Designing a minibinder against a CBS domain-containing protein

The target is a CBS domain-containing protein.

Target sequence: MRVSEGMSSLVLMIGPGHTLRQAARLMAARKVGAAVVHDADSQGYGILTERDILRSIAAEQDPDVEIAGDHLTRDVVFADPAWSLDDAAAAMLRGGFRHLIVTSGGGVAGILSMRDVVRCWSDQHITV

Starting binder sequence: DEEEEKLEKYRKELKKFKKLVDLLEDNKDLSDEEFLKLMEETDSIIAKLMSYASHHSSHHSIHSLFKLIDRYFEIEEKFFEKLVQD

Backbone model:
Amino acid sequence: MRVSEGMSSLVLMIGPGHTLRQAARLMAARKVGAAVVHDADSQGYGILTERDILRSIAAEQDPDVEIAGDHLTRDVVFADPAWSLDDAAAAMLRGGFRHLIVTSGGGVAGILSMRDVVRCWSDQHITV
Amino acid sequence: DEEEEKLEKYRKELKKFKKLVDLLEDNKDLSDEEFLKLMEETDSIIAKLMSYASHHSSHHSIHSLFKLIDRYFEIEEKFFEKLVQD
Repeated sequence: MRVSEGMSSLVLMIGPGHTLRQAARLMAARKVGAAVVHDADSQGYGILTERDILRSIAAEQDPDVEIAGDHLTRDVVFADPAWSLDDAAAAMLRGGFRHLIVTSGGGVAGILSMRDVVRCWSDQHITV
Repeated sequence: DEEEEKLEKYRKELKKFKKLVDLLEDNKDLSDEEFLKLMEETDSIIAKLMSYASHHSSHHSIHSLFKLIDRYFEIEEKFFEKLVQD
């Protein structure tokens, strides 16, 4: 099974200047646990997750002041839609990440999560 | 028997995961920091379970792992919504 079959193509894109509360509300409205952060000036992609926001709040920071650019994960692993899910899982385990950005044709095609991988593995074993 | 030994290790880790999910679900006296610390301990166990499942996918049930992961992520989402909404 390939990354393209397990990934979510509904990608929430935000800027680094979004507050953590703005990001959290967008994540809740879209029912996603992660947002891709793109800063045209820095020319990079990062991932902001629910867990990143939780860490900030648990540290007693103000989500109306804190911004996505200061809390995102910069060392993002990019996956190809044609990768096997097993290779994607291995990349997550090696890097300690729960999400990968999937890229195709020079752009973001989707996000693959640890939950997506296990869901797909479970579906394969159920159909047998 | 190498396969049975690995399956037994998987079952032990799955039991640990279930206990942690039960604790997170039922324990309302944890501070936000304590709750997050327990979730991070649980993430370590999930990584071990996924590593095992990725190498031993033949005919072992992954359904219990998925159900626990699904419960765990729902717990995290509820905790997130609680903290974000004030």

All structures and binding effects described here come from computed predictions, not from measurements.

Trial 1 makes F66→L and E76→G in the binder, and the pair is predicted to weaken binding. Leucine keeps the phenylalanine's contacts with target V118 and R119 but falls short of S122. Glycine gives up the salt bridges from E76 to target R51 and R98. Removing that side chain and placing a flexible residue in a helix is a plausible cost, though the edits are not separated. The starting design remains the parent sequence.

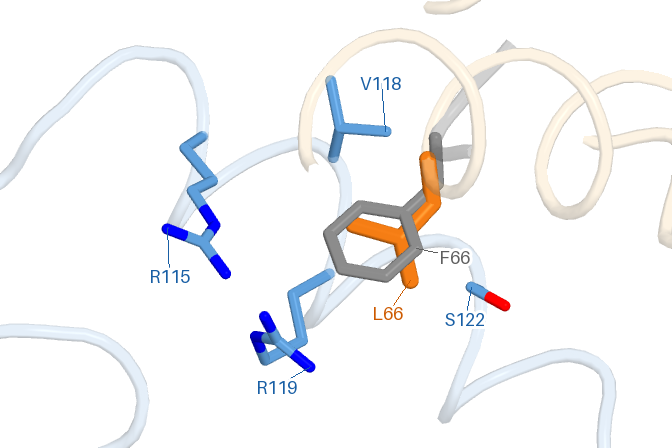
F66→L near target V118, R119 and S122, with the old side chain gray, the new one orange and target residues blue. In every panel, a dashed line is a polar contact in that particular model; some don't hold up in repeat predictions, and the text doesn't count them.

Trial 2 tries L36→S and A47→L, and predicted affinity is essentially unchanged. Serine trades the leucine's contacts with target R51 and R55 for one with target L54, while the larger residue at 47 settles against target L93 and G96. Gains and losses may cancel, and neither edit is kept.

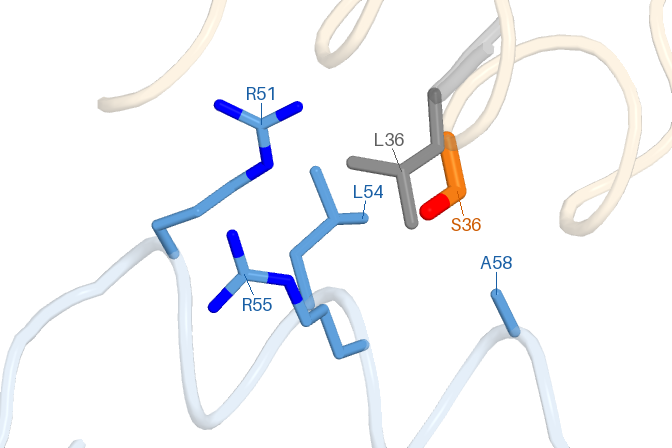
L36→S near target R51, L54, R55 and A58.

With E33→W and M50→I in trial 3, the modelled interaction gets weaker. Tryptophan reaches target A58, which the glutamate only grazed. Isoleucine still meets target M114, V118 and W121 but loses V117, and binder L65 slips off V118. A short, branched side chain may fit this hydrophobic patch less well than flexible methionine, although the tryptophan could also be responsible. Both edits are dropped.

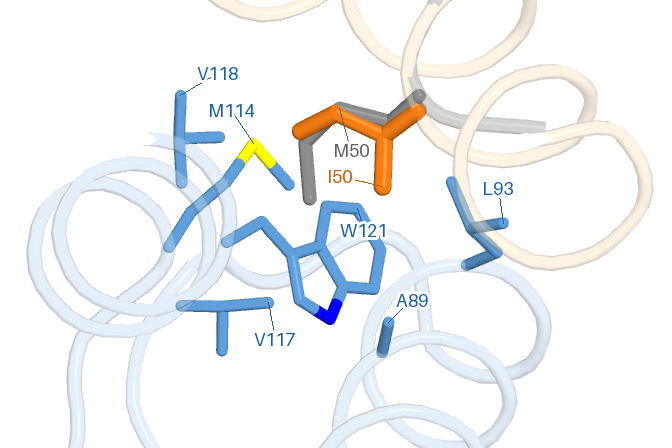
M50→I among target L93, M114, V117, V118 and W121.

Trial 4 introduces E33→K and S58→F, which together are predicted to improve binding. The charge reversal gives binder K33 a salt bridge with target E60. F58, in a binder loop, finds no lasting partner, and the serine only brushed target H125. The new charge pair is the visible explanation, but it is not tested alone. This design becomes the parent sequence.

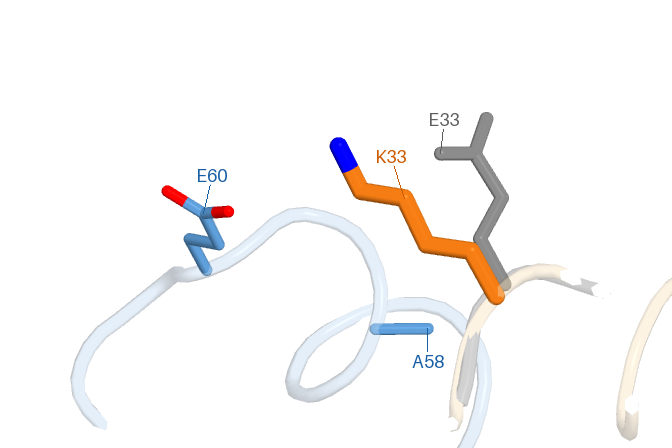
E33→K beside target A58 and E60.

In trial 5, L36→I and L83→I leave predicted affinity about where it was. I36 stays on target L54 and exchanges R55 for A58, while I83 keeps the leucine's contacts with target L54 and I57. Both sites seem to accept either isomer, and the parent sequence stands.

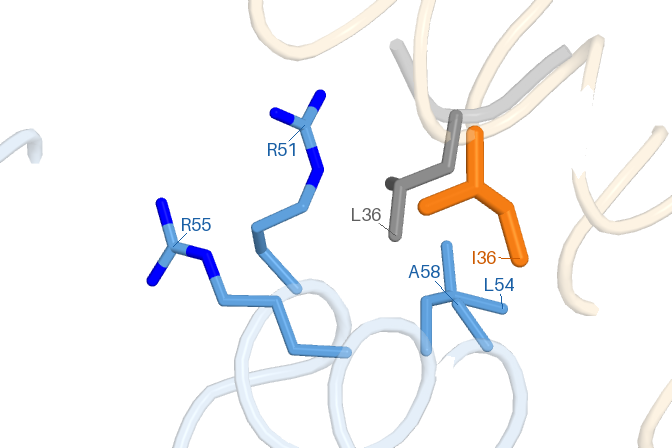
L36→I near target R51, L54, R55 and A58.

Trial 6 pairs Y72→F with E76→D, with little effect on the modelled interaction. Without its hydroxyl, binder residue 72 loses the hydrogen bond to target R51. The shorter aspartate still forms a salt bridge with R51 but no longer with R98. These lost links appear dispensable, or are offset by new contacts around target L54 and A58. The edits are set aside.

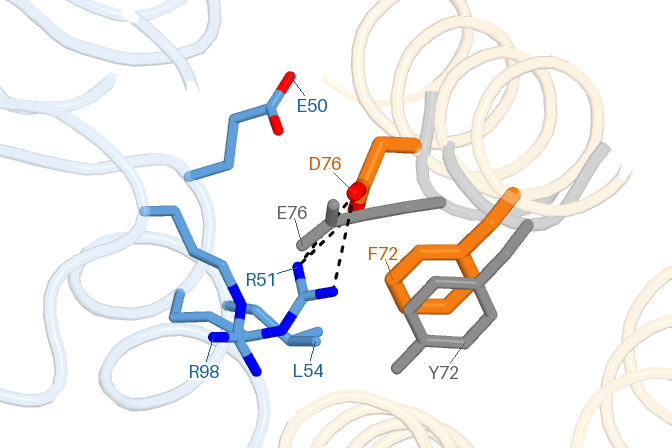
Y72→F and E76→D near target E50, R51, L54 and R98.

Trial 7 makes D70→L and E74→D, and predicted affinity increases. Binder D70 had formed a salt bridge with target R115, whereas leucine lies against V118 and R119. D74 takes over the bridge to R115, which E74 hardly reached. The pair thus seems to add hydrophobic contact while keeping a partner for the arginine. Binder F73 also gains contact with target M114 and a backbone hydrogen bond with R115. Both edits enter the parent sequence.

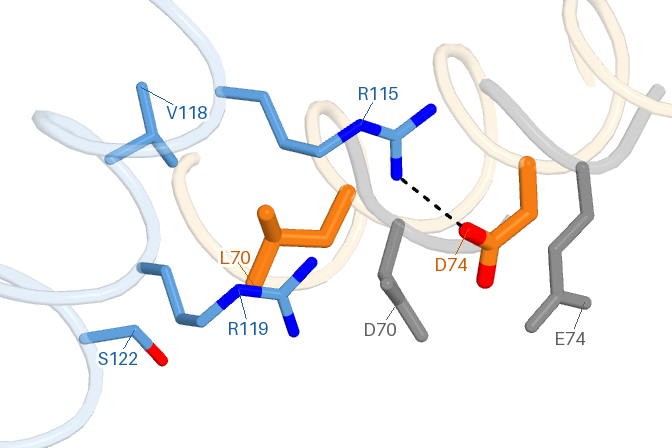
D70→L and E74→D beside target R115, V118, R119 and S122.

The edits of trial 8, S54→L, F80→V and V84→A, are predicted to strengthen binding. Binder S54 had no steady partner in the parent sequence, but leucine reaches target D86, A90 and W121. V80 keeps target A24 and E50 while giving up M27, I53 and L54. A84 stays against A24 and adds a backbone hydrogen bond with target R25. Leucine may fill an empty space while the smaller residues let the binder's third helix settle closer, but their shares are unknown. All three are carried forward.

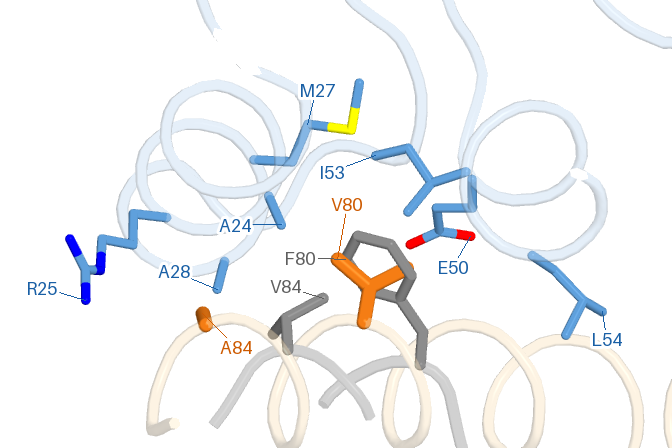
F80→V and V84→A near target A24, R25, M27, E50, I53 and L54.

Trial 9 tests A47→D and H63→Q, and predicted affinity holds level. Aspartate forms a salt bridge with target R98, while binder F73 loses contact with that arginine. Glutamine leaves target I126 to touch H125 and hydrogen-bond with S122. New polar contacts must pay for displacing water, which may be why these bring no gain. Neither is adopted.

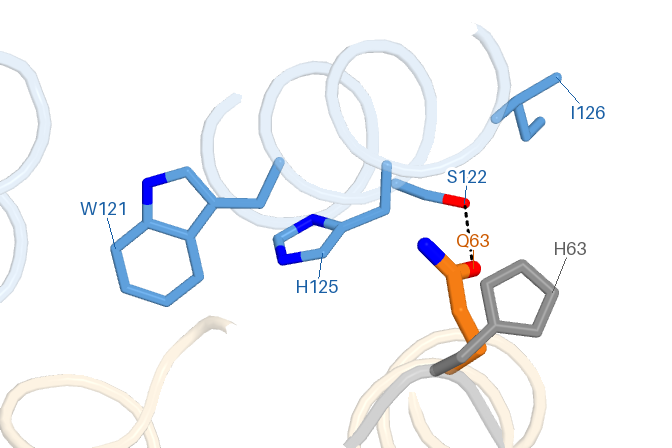
H63→Q near target W121, S122, H125 and I126.

Trial 10 combines S51→K with H63→Q, and the modelled interaction stays much the same. Lysine rests against target L93, which serine scarcely met, but finds no charged partner. Q63 hydrogen-bonds with target S122, including its backbone, and again seems only to replace the histidine's contact with I126. The parent sequence is retained.

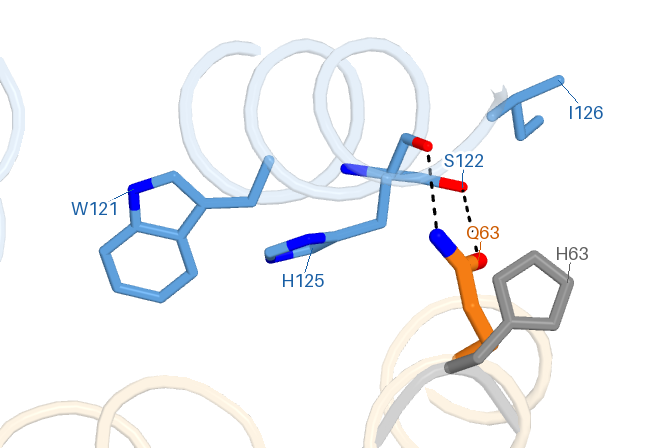
H63→Q beside target S122, H125 and I126.

In trial 11, the binder edits L54→F, F58→L and D86→Q make no clear difference to predicted binding. Phenylalanine keeps target W121 but loses target D86 and A90, so extra bulk buys no extra coverage. Residue 58 still has no stable contact, and the terminal Q86 gains a backbone hydrogen bond with target R25. None is kept.

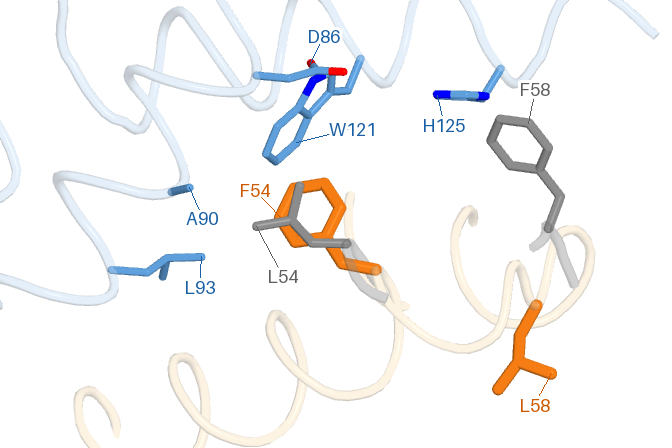
L54→F and F58→L with target D86, A90, L93, W121 and H125.

Trial 12 brings A47→R, I62→V and E76→I, and predicted affinity is about the same. Arginine leans on target L93, and valine only grazes H125. Isoleucine gives up the salt bridge and hydrogen bond with target R51, but also removes a negative charge from beside target E50. That relief may offset the loss, and the bridge appears not to be essential. The parent sequence stays.

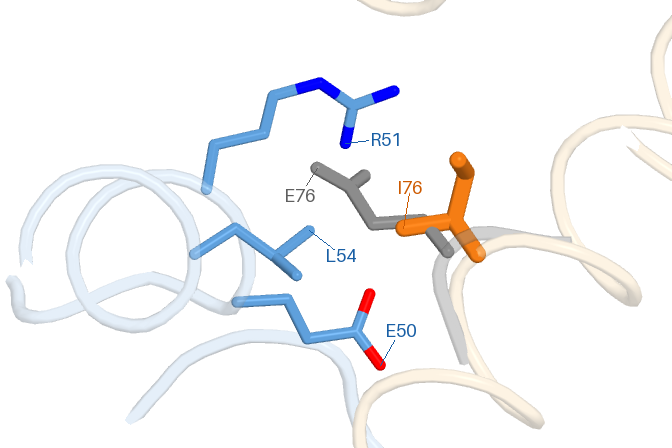
E76→I near target E50, R51 and L54.

With D32→V, F58→L and D86→E in trial 13, the modelled interaction is neither stronger nor weaker. Valine touches target I57 and A58 just as aspartate did, and L58 remains unengaged. Binder E86 reaches target R21, but a salt bridge at a mobile chain end is probably worth little. These edits are left behind.

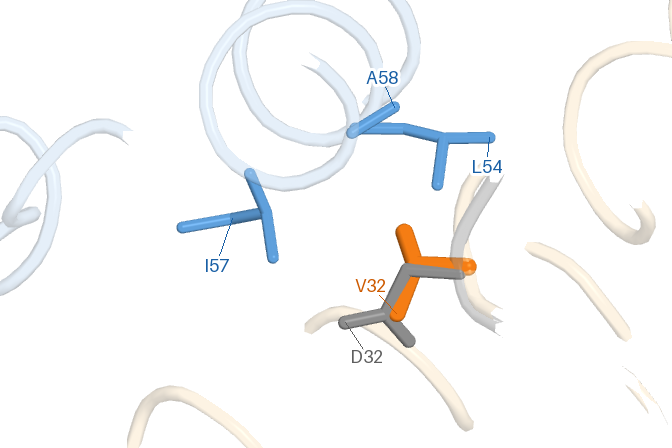
D32→V near target L54, I57 and A58.

Trial 14 makes A47→D and E77→Q, and predicted affinity shows no real change. D47 again pairs with target R98 as binder F73 loses it, suggesting an exchange of partners. Residue 77 only skims target K31 and E50, charged or not. The parent sequence is unaltered.

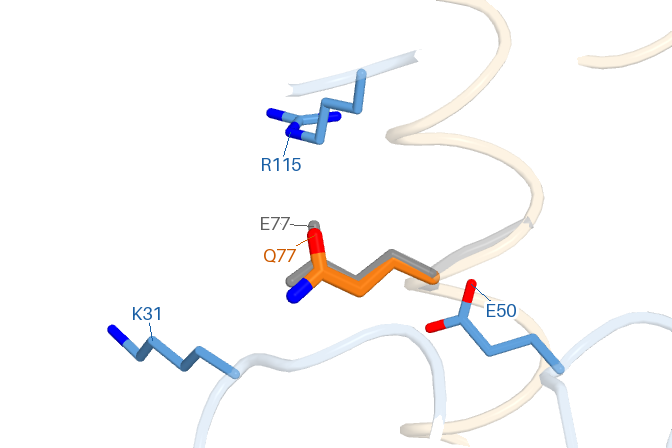
E77→Q near target K31, E50 and R115.

Trial 15 introduces E40→Q, E76→R and E81→F, and predicted affinity decreases sharply. Binder Q40 loses the salt bridge with target R55, and F81 swaps a bridge with target K31 for contact with A28. R76 pairs with target E50, but abandons R51 and puts a positive charge near R98. Binder Y72 loses its hydrogen bond to R51 too. Stripping several acids from a face that meets basic residues, while adding repulsion, probably explains the drop. The edits are discarded.

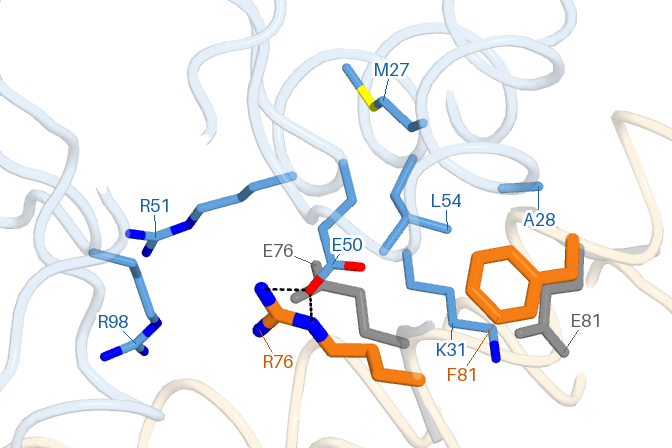
E76→R and E81→F near target A28, K31, E50, R51 and R98.

In trial 16, F66→L and L83→M leave predicted binding roughly unchanged. L66 keeps target V118, W121 and S122, losing H125. Methionine preserves the contacts of L83 and adds packing against target R21. The tolerance of leucine here hints that glycine was the costlier edit in trial 1, although the parent sequence has since changed. Neither edit is taken up.

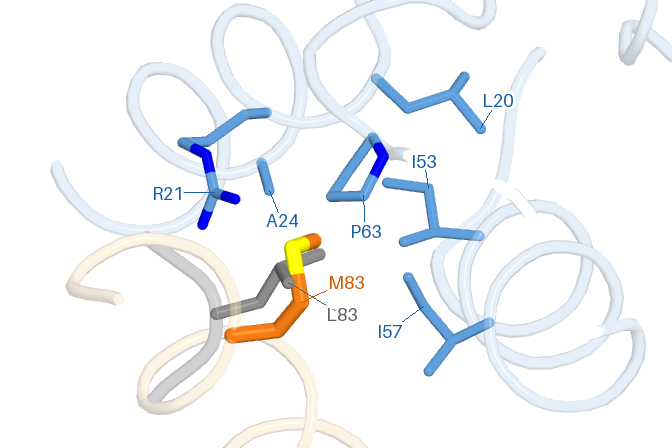
L83→M near target R21, I57 and P63.

Trial 17 combines L36→I, L54→F and F66→S, which are predicted to impair binding. I36 keeps the same partners, and binder F54 loses target A90. Serine at 66 retains only target S122, letting go of V118, W121 and H125. Since the other two edits appeared in neutral trials, the lost hydrophobic side chain at 66 is the likeliest cause. The parent sequence remains.

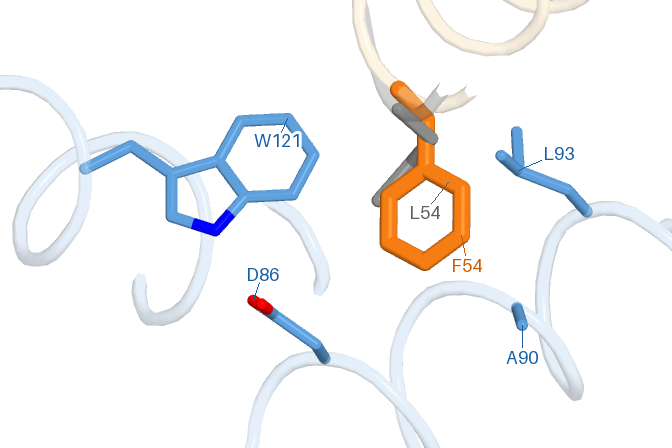
L54→F near target D86, A90, L93 and W121.

The best design is the one from trial 8, carrying E33→K, S54→L, S58→F, D70→L, E74→D, F80→V and V84→A. Its predicted affinity is far higher than that of the starting design, and its interface is modelled with confidence, although the bridge from K33 to target E60 is no longer evident.

Final binder sequence: DEEEEKLEKYRKELKKFKKLVDLLEDNKDLSDKEFLKLMEETDSIIAKLMSYALHHSFHHSIHSLFKLILRYFDIEEKFVEKLAQD

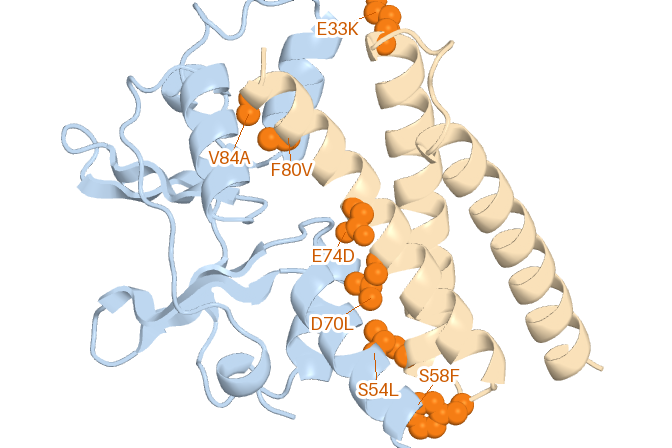
The final complex, with the target pale blue, the binder pale orange and side chains that differ from the start as orange spheres.

The predictions favor hydrophobic cover for the target surface around M114, V118 and W121, supplied by binder M50, L54, F66, I69, L70 and F73. Position 66 appears to need a sizeable nonpolar side chain, and methionine is the safer choice at 50. Binder F35, L36, F79 and L83 cover a second patch around target L54, I57 and A58, with some freedom at 36 and 83. Small residues at 80 and 84 suit the area near target A24.

The predictions also favor acids facing the target's basic residues: binder E40 with R55, D43 with R51 and R98, D74 with R115, and E81 with K31. Position 76 tolerates glutamate, aspartate or isoleucine. The changes to avoid, each seen only alongside other edits, are glycine or arginine at 76, serine at 66, isoleucine at 50 and the removal of several interface acids at once. Extra polar contacts at 47, 63 or the binder's C-terminus offer little predicted benefit.